Designing a minibinder for an RrF2 family transcriptional regulator

The target is an RrF2 family transcriptional regulator from Gammaproteobacteria, and the sequence used may be one domain of it. The site combines a helical surface with neighbouring strands and a loop. Each outcome labelled below reflects how a computer model sees the complex, and neither structures nor outcomes come from experiment.

Target sequence: MNSLINISEGTSLAIHGLGLLAQQAPQRLSVKAAAQRLSASEAHLAKVFGKLQKQGWVNSTRGPAGGFSLSVSPDELTFLDVYELFQEKIHMNACPLGRSCCPFDDCMFDGRIHKLNLEVYNTLKNTTITDLNSADKERR

Starting binder, 68 residues: SGEEILDAIFDLHMGGRTEEAFEILEKVEESELDDLDDWQVIMMKALLREIREKYPSEKINELIDYLN

Computed backbone of the complex, before any changes:
């Protein structure tokens, strides 16, 4: 679904990949298995996991028993953390239209867009990888 | 460098320009991949397998074998 919040495929793969790792913990998950479960390119997911490893959020082991596992608690890793790793850091502008100087006396939005942006930002900041995992199978 | 080759091949293939990625791979010397770390080897092998599905090549087989 297209929305006002732009989530890249890389960010989406990272979030869901981290969710799978949390679900399988402490068992490791191979890139191939994760790609199959996500219906994603194995090469793309490998790149995503590589970036997560560089950040120190996952670790990898080669070999037949190899794969990826989490290096950090999924309770402490937020949607915002992953978003800002794969996309740009979010900067909150006073003017939602991006102007640094406004020639009008009053803003037509009266701060409402800024308040909505803060609510979205705080939601992303407070949503963890643990929240992604279902505790109930019927939630499908 | 191996990393530059890896990045170029990934960008071309993911961008739908797999034939161009294949053409570069046909010119790669195996020793140019020696600086790849373990993680980059995993990624490169996955790319090679995906490109090989569309462009079967003995060169790609040799590169995969070299990275094993």
């Amino acid at each position: 679904m297209n929305s006002l919040i732009n989530i890249s495929e890389g960010t989406s793969l990272a979030i869901h990949g981290l969710g799978l790792l949390a679900q399988q913990a402490p068992q490791r998950l191979s890139v191939k298995a994760a790609a199959q479960r996500l219906s994603a390119s194995e090469a793309h997911l490998a790149k995503v996991f590589g970036k997560l490893q560089k950040q120190g959020w996952v670790n990898s082991t080669r070999g037949p028993a190899g794969g990826f596992s989490l290096s950090v608690s999924p309770d402490e890793l937020t949607f915002l953390d992953v978003y800002e790793l794969f996309q740009e850091k979010i900067h909150m502008n006073a003017c939602p239209l991006g102007r640094s100087c406004c020639p009008f006396d009053d803003c037509m939005f009266d701060g409402r867009i800024h308040k909505l942006n803060l609510e979205v930002y705080n939601t992303l900041k407070n949503t963890t990888i643990t929240d992604l995992n279902s505790a109930d199978k019927e939630r499908r | 460098s191996g990393e530059e080759i890896l990045d170029a091949i990934f960008d071309l293939h993911m961008g739908g320009r797999t034939e161009e990625a294949f053409e570069i791979l046909e010119k790669v010397e195996e020793s140019e991949l020696d600086d790849l770390d373990d993680w980059q080897v995993i990624m490169m092998k996955a790319l090679l397998r995906e490109i090989r599905e569309k462009y079967p090549s003995e060169k790609i087989n040799e590169l995969i074998d070299y990275l094993n």

At the start, the binder's helix 4 lies across the target from Ser41 and Glu42 to Phe68 and Arg62, while its helix 1 reaches the target's His44 and Lys47. Every edit is to the binder, and each design is built on and compared with the baseline, the best design so far.

What does A46V do? The binder's Ala46, in helix 4, rests against the target's Glu42 and Ala43.

Prediction: Computed binding goes down, and the model cannot place the binder reliably. Valine's branched side chain probably needs more room than this close approach allows. The baseline stays.

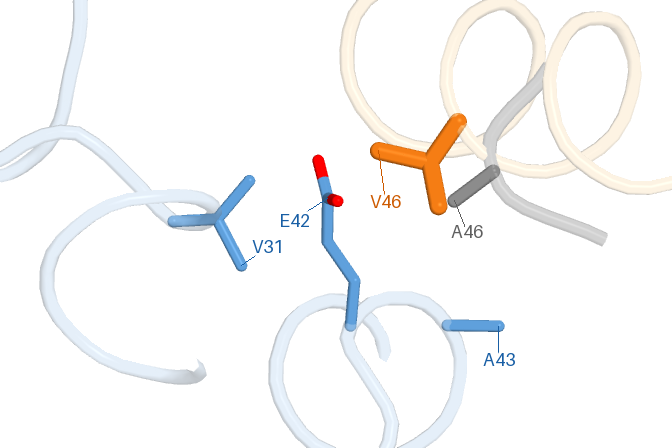
A46V near the target's Val31, Glu42 and Ala43, with the old side chain gray, the new one orange and target residues blue. Dashes in these pictures mark polar contacts in a single prediction; only those that persist from model to model count as bonds in the text.

How does D11H fare? The binder's Asp11, in helix 1, has no lasting contact with the target.

Prediction: The design scores below the baseline, with an uncertain binding mode, so Asp11 stays. Contacts do not explain this, though its negative charge may complement the target's nearby Lys47.

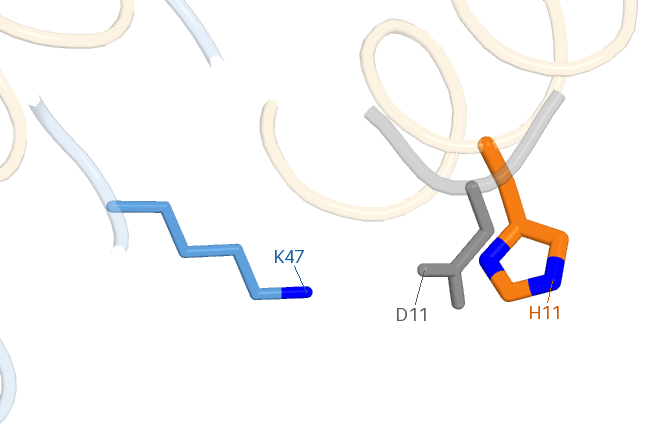
D11H beside the target's Lys47.

What about M14Q? The binder's Met14, also in helix 1, lies against the target's Ser41 and His44.

Prediction: Computed binding is about the same. Glutamine only grazes His44, which suggests that the methionine's contacts add little. The baseline is unchanged.

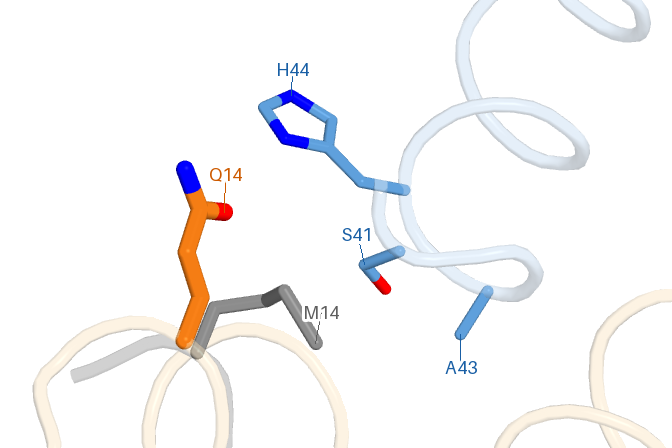
M14Q with the target's Ser41, Ala43 and His44.

What follows from K45M? The binder's Lys45 sits in helix 4 without steadily touching the target.

Prediction: Predicted affinity increases sharply, and this becomes the baseline. Met45 makes no steady contact either, but the binder's Phe10, Val41 and Ile42 gain contacts with the target's Ala43, Arg62 and Val31, respectively. The binder's Trp39 loses the target's Ala46 and Phe49. The effect appears indirect, perhaps through the way methionine seats helix 4.

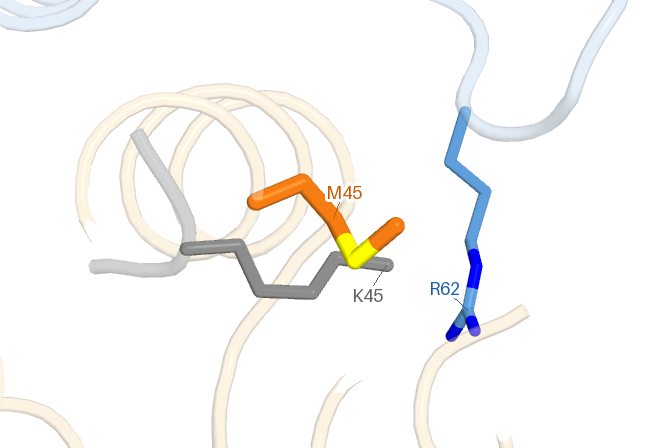
K45M and the target's Arg62.

How do F10L and I42A work together? The binder's Phe10, in helix 1, covers the target's Ala43, His44 and Lys47. Its Ile42, in helix 4, meets the target's Val31, Arg62 and Phe68.

Prediction: The pair underperforms badly in silico and yields no dependable placement. Both edits remove nonpolar bulk from the interface, a likely cause, but their shares cannot be separated. Neither is kept.

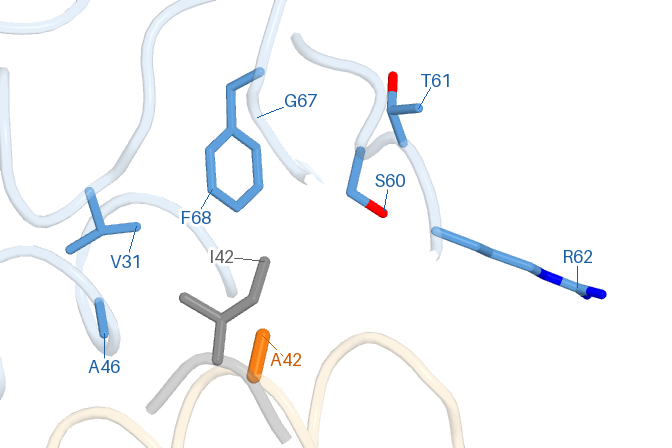
I42A among target residues including Val31, Arg62 and Phe68.

What is the effect of W39F? The binder's Trp39, in helix 4, lies over the target's Gly50 and Phe68.

Prediction: Computed binding drops steeply, and the model is unsure where the binder sits. Glycine has no side chain, so it leaves space that tryptophan's double ring may fill better than a single ring. Trp39 stays.

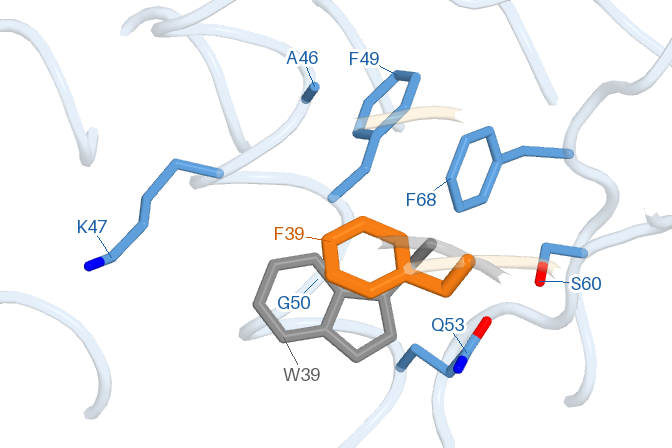
W39F with target residues including Gly50, Gln53 and Phe68.

What happens with F10Y and E20D? The binder's Phe10 touches the target's Ala43, His44 and Lys47, while its Glu20, in helix 2, has no regular target contact.

Prediction: This design outperforms the baseline in silico and replaces it. Tyr10 keeps all three partners, Asp20 stays off the interface, and the binder's Ile42 gains the target's Gly67. A ring with a hydroxyl may suit the partly polar patch, but neither edit can be credited alone.

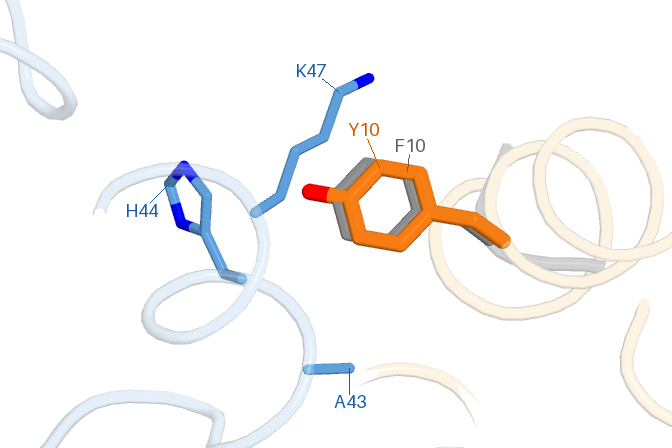
F10Y against the target's Ala43, His44 and Lys47.

Where does L47D lead? The binder's Leu47, in helix 4, touches the target's Ala43.

Prediction: Predicted affinity decreases greatly, with no trustworthy arrangement of the complex. A carboxylate is costly to strip of water, and alanine's methyl group probably offers nothing in return. The baseline holds.

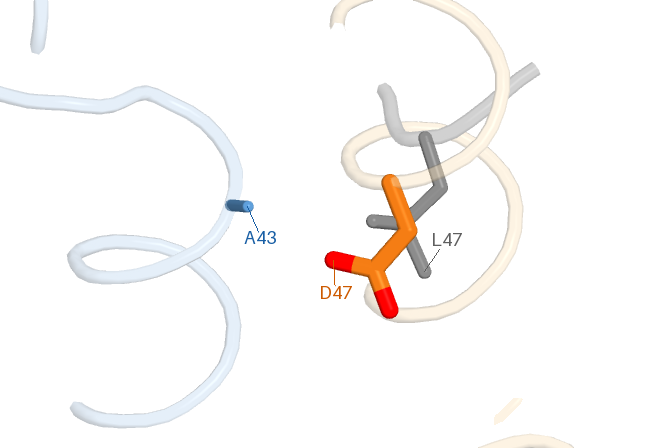
L47D near the target's Ala43.

What comes of R49L? The binder's Arg49, in helix 4, forms a salt bridge with the target's Glu42.

Prediction: The design scores level with the baseline and is not adopted. Leucine has no steady target contact, so the bridge seems dispensable, as ion pairs exposed to water often are.

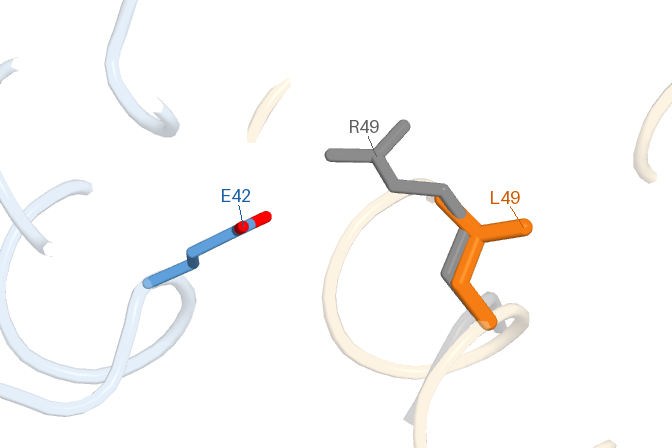
R49L and the target's Glu42.

How does L47Y compare? It puts an aromatic ring where the binder's Leu47 meets the target's Ala43.

Prediction: It is far inferior by the score, so Leu47 stays. Tyrosine still touches Ala43, but the binder's Asp38 loses the target's Ser60 and Thr61, and its Trp39 loses a backbone hydrogen bond to Ser60. Although other contacts form, including a salt bridge from Asp38 to the target's Arg62, the ring may push helix 4 out of position.

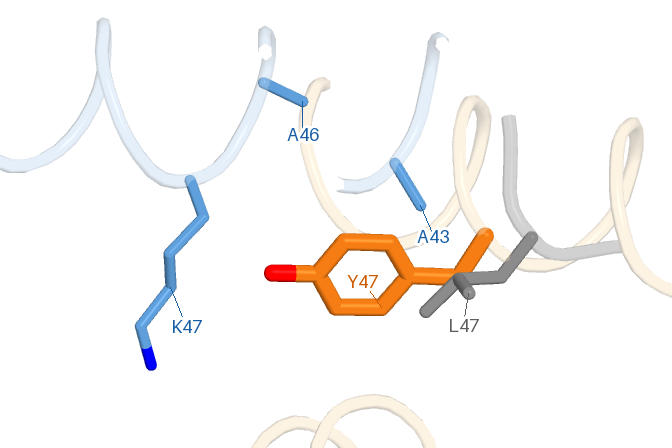
L47Y with the target's Ala43, Ala46 and Lys47.

What does M43I change? The binder's Met43, in helix 4, rests on the target's Ala46 and Lys47.

Prediction: Computed binding falls a long way, and the edit is dropped. Isoleucine keeps both partners, yet the surrounding contacts shift just as with L47Y, including the losses at the target's Ser60 and Thr61. Branching right beside the backbone may be awkward here.

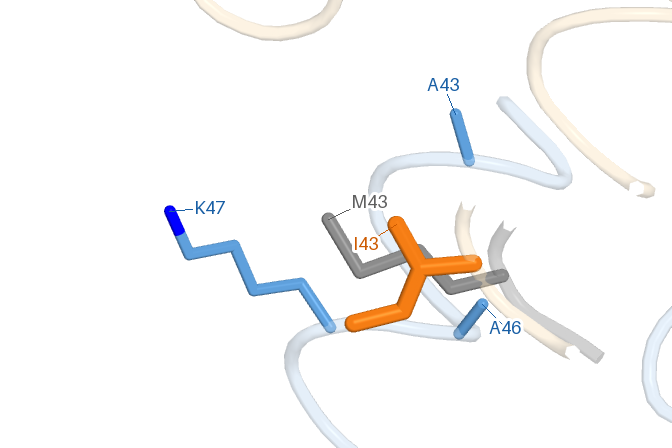
M43I facing the target's Ala43, Ala46 and Lys47.

What about D38Y with W39Q, both in helix 4? The binder's Asp38 runs along the target's Ser60, Thr61 and Arg62. In this baseline, its Trp39 touches the target's Gly50, Gln53, Lys54 and Phe68 and makes the backbone hydrogen bond to Ser60.

Prediction: The pair scores far below the baseline, which stands. Tyr38 keeps its neighbours and hydrogen bonds to the backbone of Thr61. Gln39 bonds to the backbone of the target's Ala46 but retains only Gly50 of its old partners. The binder's Val41 and Ile42 also lose Arg62. Given W39F, losing tryptophan could explain much of this, leaving the effect of D38Y unknown.

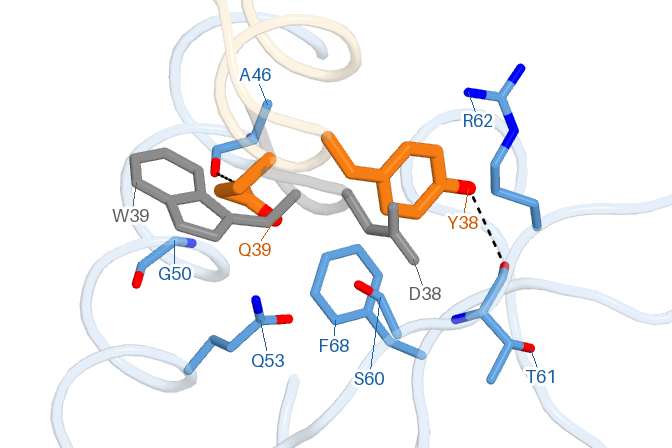
W39Q and D38Y with target residues including Gly50, Thr61, Arg62 and Phe68.

How do I42L and Y66H fare? The binder's Ile42 fits among the target's Val31, Arg62, Gly67 and Phe68, and its Tyr66, in helix 5, just brushes Arg62.

Prediction: Predicted affinity decreases, and neither edit is carried forward. Leu42 keeps only Gly67 and Phe68, while His66 has no lasting contact. Isoleucine's shape may fit this spot better, though the second edit could contribute.

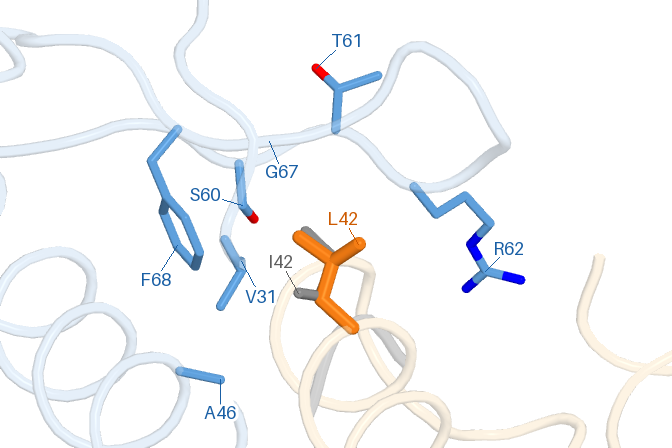
I42L among target residues including Val31, Arg62, Gly67 and Phe68.

What does M45L bring? The binder's Met45, in helix 4, has no steady partner on the target.

Prediction: The design underperforms by a wide margin in silico, so Met45 remains. Leucine has no partner either, and contacts leave the result unexplained. Evidently, being uncharged and nonpolar is not enough, and methionine's slim, flexible shape may matter.

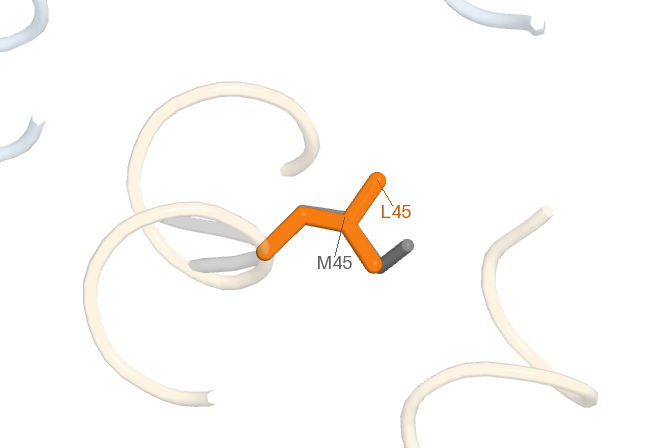
M45L, with no target residue close enough to be drawn.

What follows from Y10W with A46V? The binder's Tyr10 spans the target's Ala43, His44 and Lys47, and its Ala46 sits against the target's Glu42 and Ala43.

Prediction: Computed binding goes down markedly, and the baseline is retained. Trp10 touches only Lys47. Val46 keeps its partners, but the binder's Leu47 loses Ala43. Crowding is plausible, yet A46V already scored lower on its own, so the cost of Y10W is unclear.

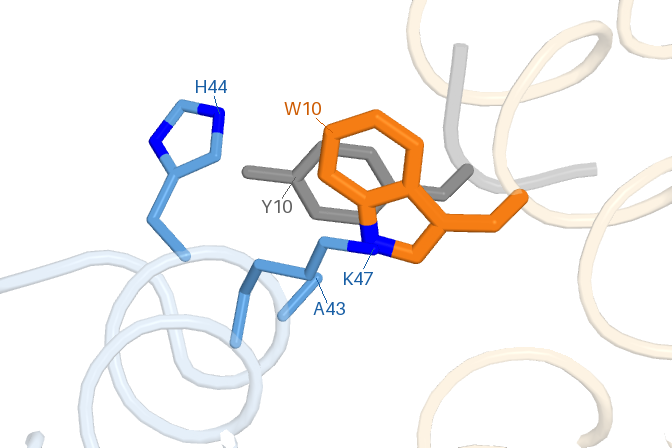
Y10W beside the target's Ala43, His44 and Lys47.

What is the effect of D37E? The binder's Asp37, in the loop before helix 4, makes no consistent target contact.

Prediction: The design is superior by the score and becomes the baseline. Glu37 lightly touches the target's Gln53 and Arg62. The binder's Asp38 gains a salt bridge with Arg62 and a hydrogen bond to its backbone, and the binder's Leu36 replaces its Leu67 in backbone bonding to Arg62. The longer acid may help settle the loop. The bridge alone is an unlikely explanation, since it also appears in lower-scoring designs.

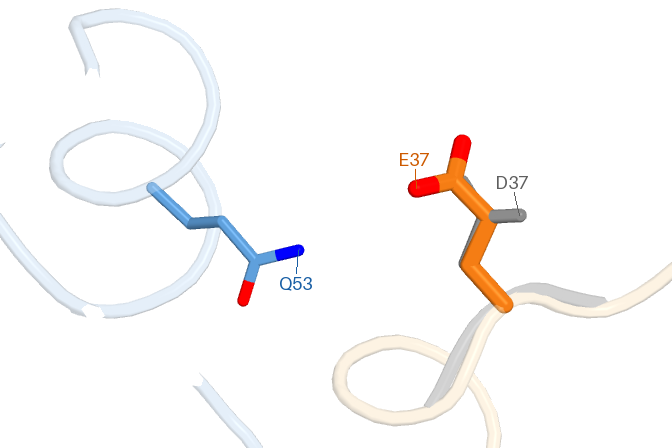
D37E near the target's Gln53.

How does L47W do? It sets the largest side chain where the binder's Leu47 contacts the target's Ala43.

Prediction: Predicted affinity decreases steeply, and the binder's position becomes uncertain. Together with the aspartate and tyrosine results, this suggests a spot suited to a medium-sized aliphatic group. Leu47 stays.

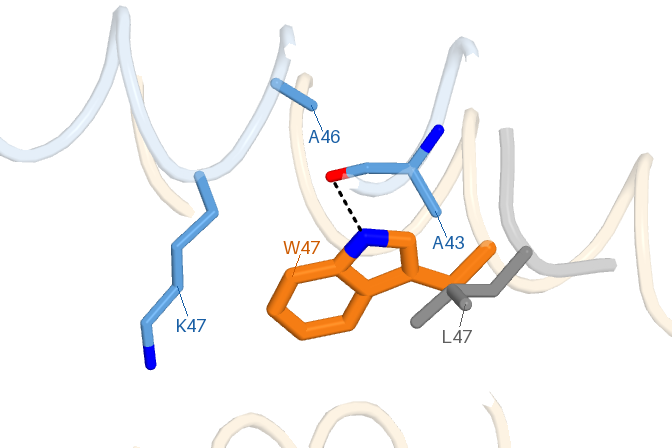
L47W with the target's Ala43, Ala46 and Lys47.

What about M43L? The binder's Met43 still lies against the target's Ala46 and Lys47.

Prediction: Computed binding is essentially unchanged, and the baseline keeps Met43. Leucine touches the target's Ala43 and Ala46, while the binder's Tyr10 loses the target's His44. Leucine branches farther from the backbone than isoleucine, which may be why it is tolerated.

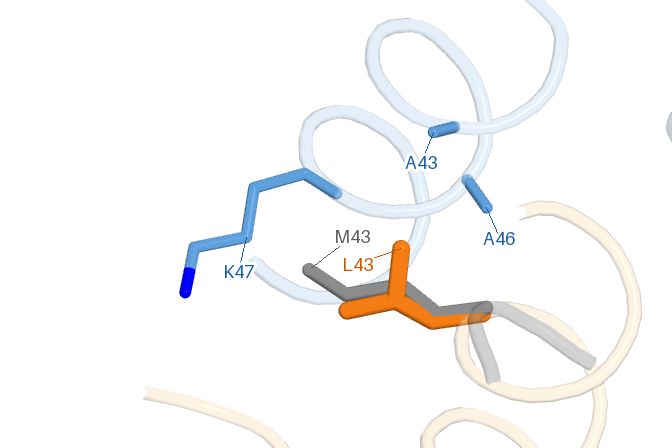
M43L facing the target's Ala43, Ala46 and Lys47.

The best design overall carries F10Y, E20D, D37E and K45M. It scores far above the start, and its interface is modelled with confidence.

Final binder: SGEEILDAIYDLHMGGRTEDAFEILEKVEESELDDLEDWQVIMMMALLREIREKYPSEKINELIDYLN

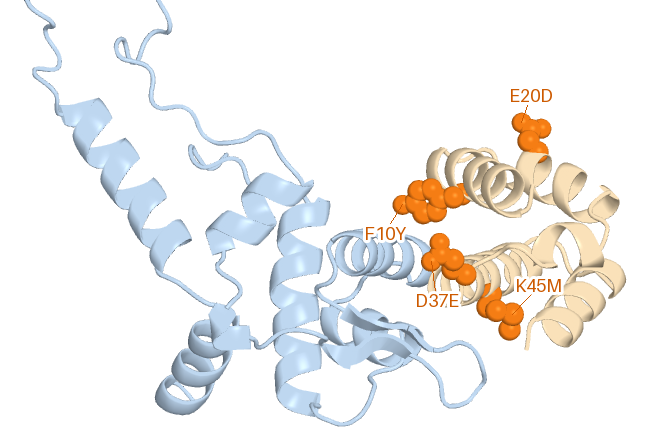
The final complex, with the target pale blue, the binder pale orange and side chains that differ from the start as orange spheres.

The predictions favor a binder whose helix 4 fits closely by shape. They prefer tryptophan at binder position 39, over the target's Gly50 and Phe68, and alanine at 46, against the target's Glu42 and Ala43. Binder position 43 takes methionine or leucine near the target's Ala46, and position 47 suits leucine beside the target's Ala43. Evidence from paired edits also points to isoleucine at 42 and tyrosine or phenylalanine at 10.

Around this core, the favored design holds the target's Arg62 with Asp38 and the backbone of Leu36, with Glu37 alongside. Its Glu50 hydrogen bonds to the target's Ser41 and the backbone of Glu42 and Ala43, though positions 36 and 50 are untested. The binder's Met45 and Asp11 are preferred despite lacking steady contacts, whereas its Met14 and Arg49 appear replaceable. The predictions argue against a smaller residue at binder position 39, branching next to the backbone at 43 or 46, lysine or leucine at 45, and an acid or a bulky ring at 47.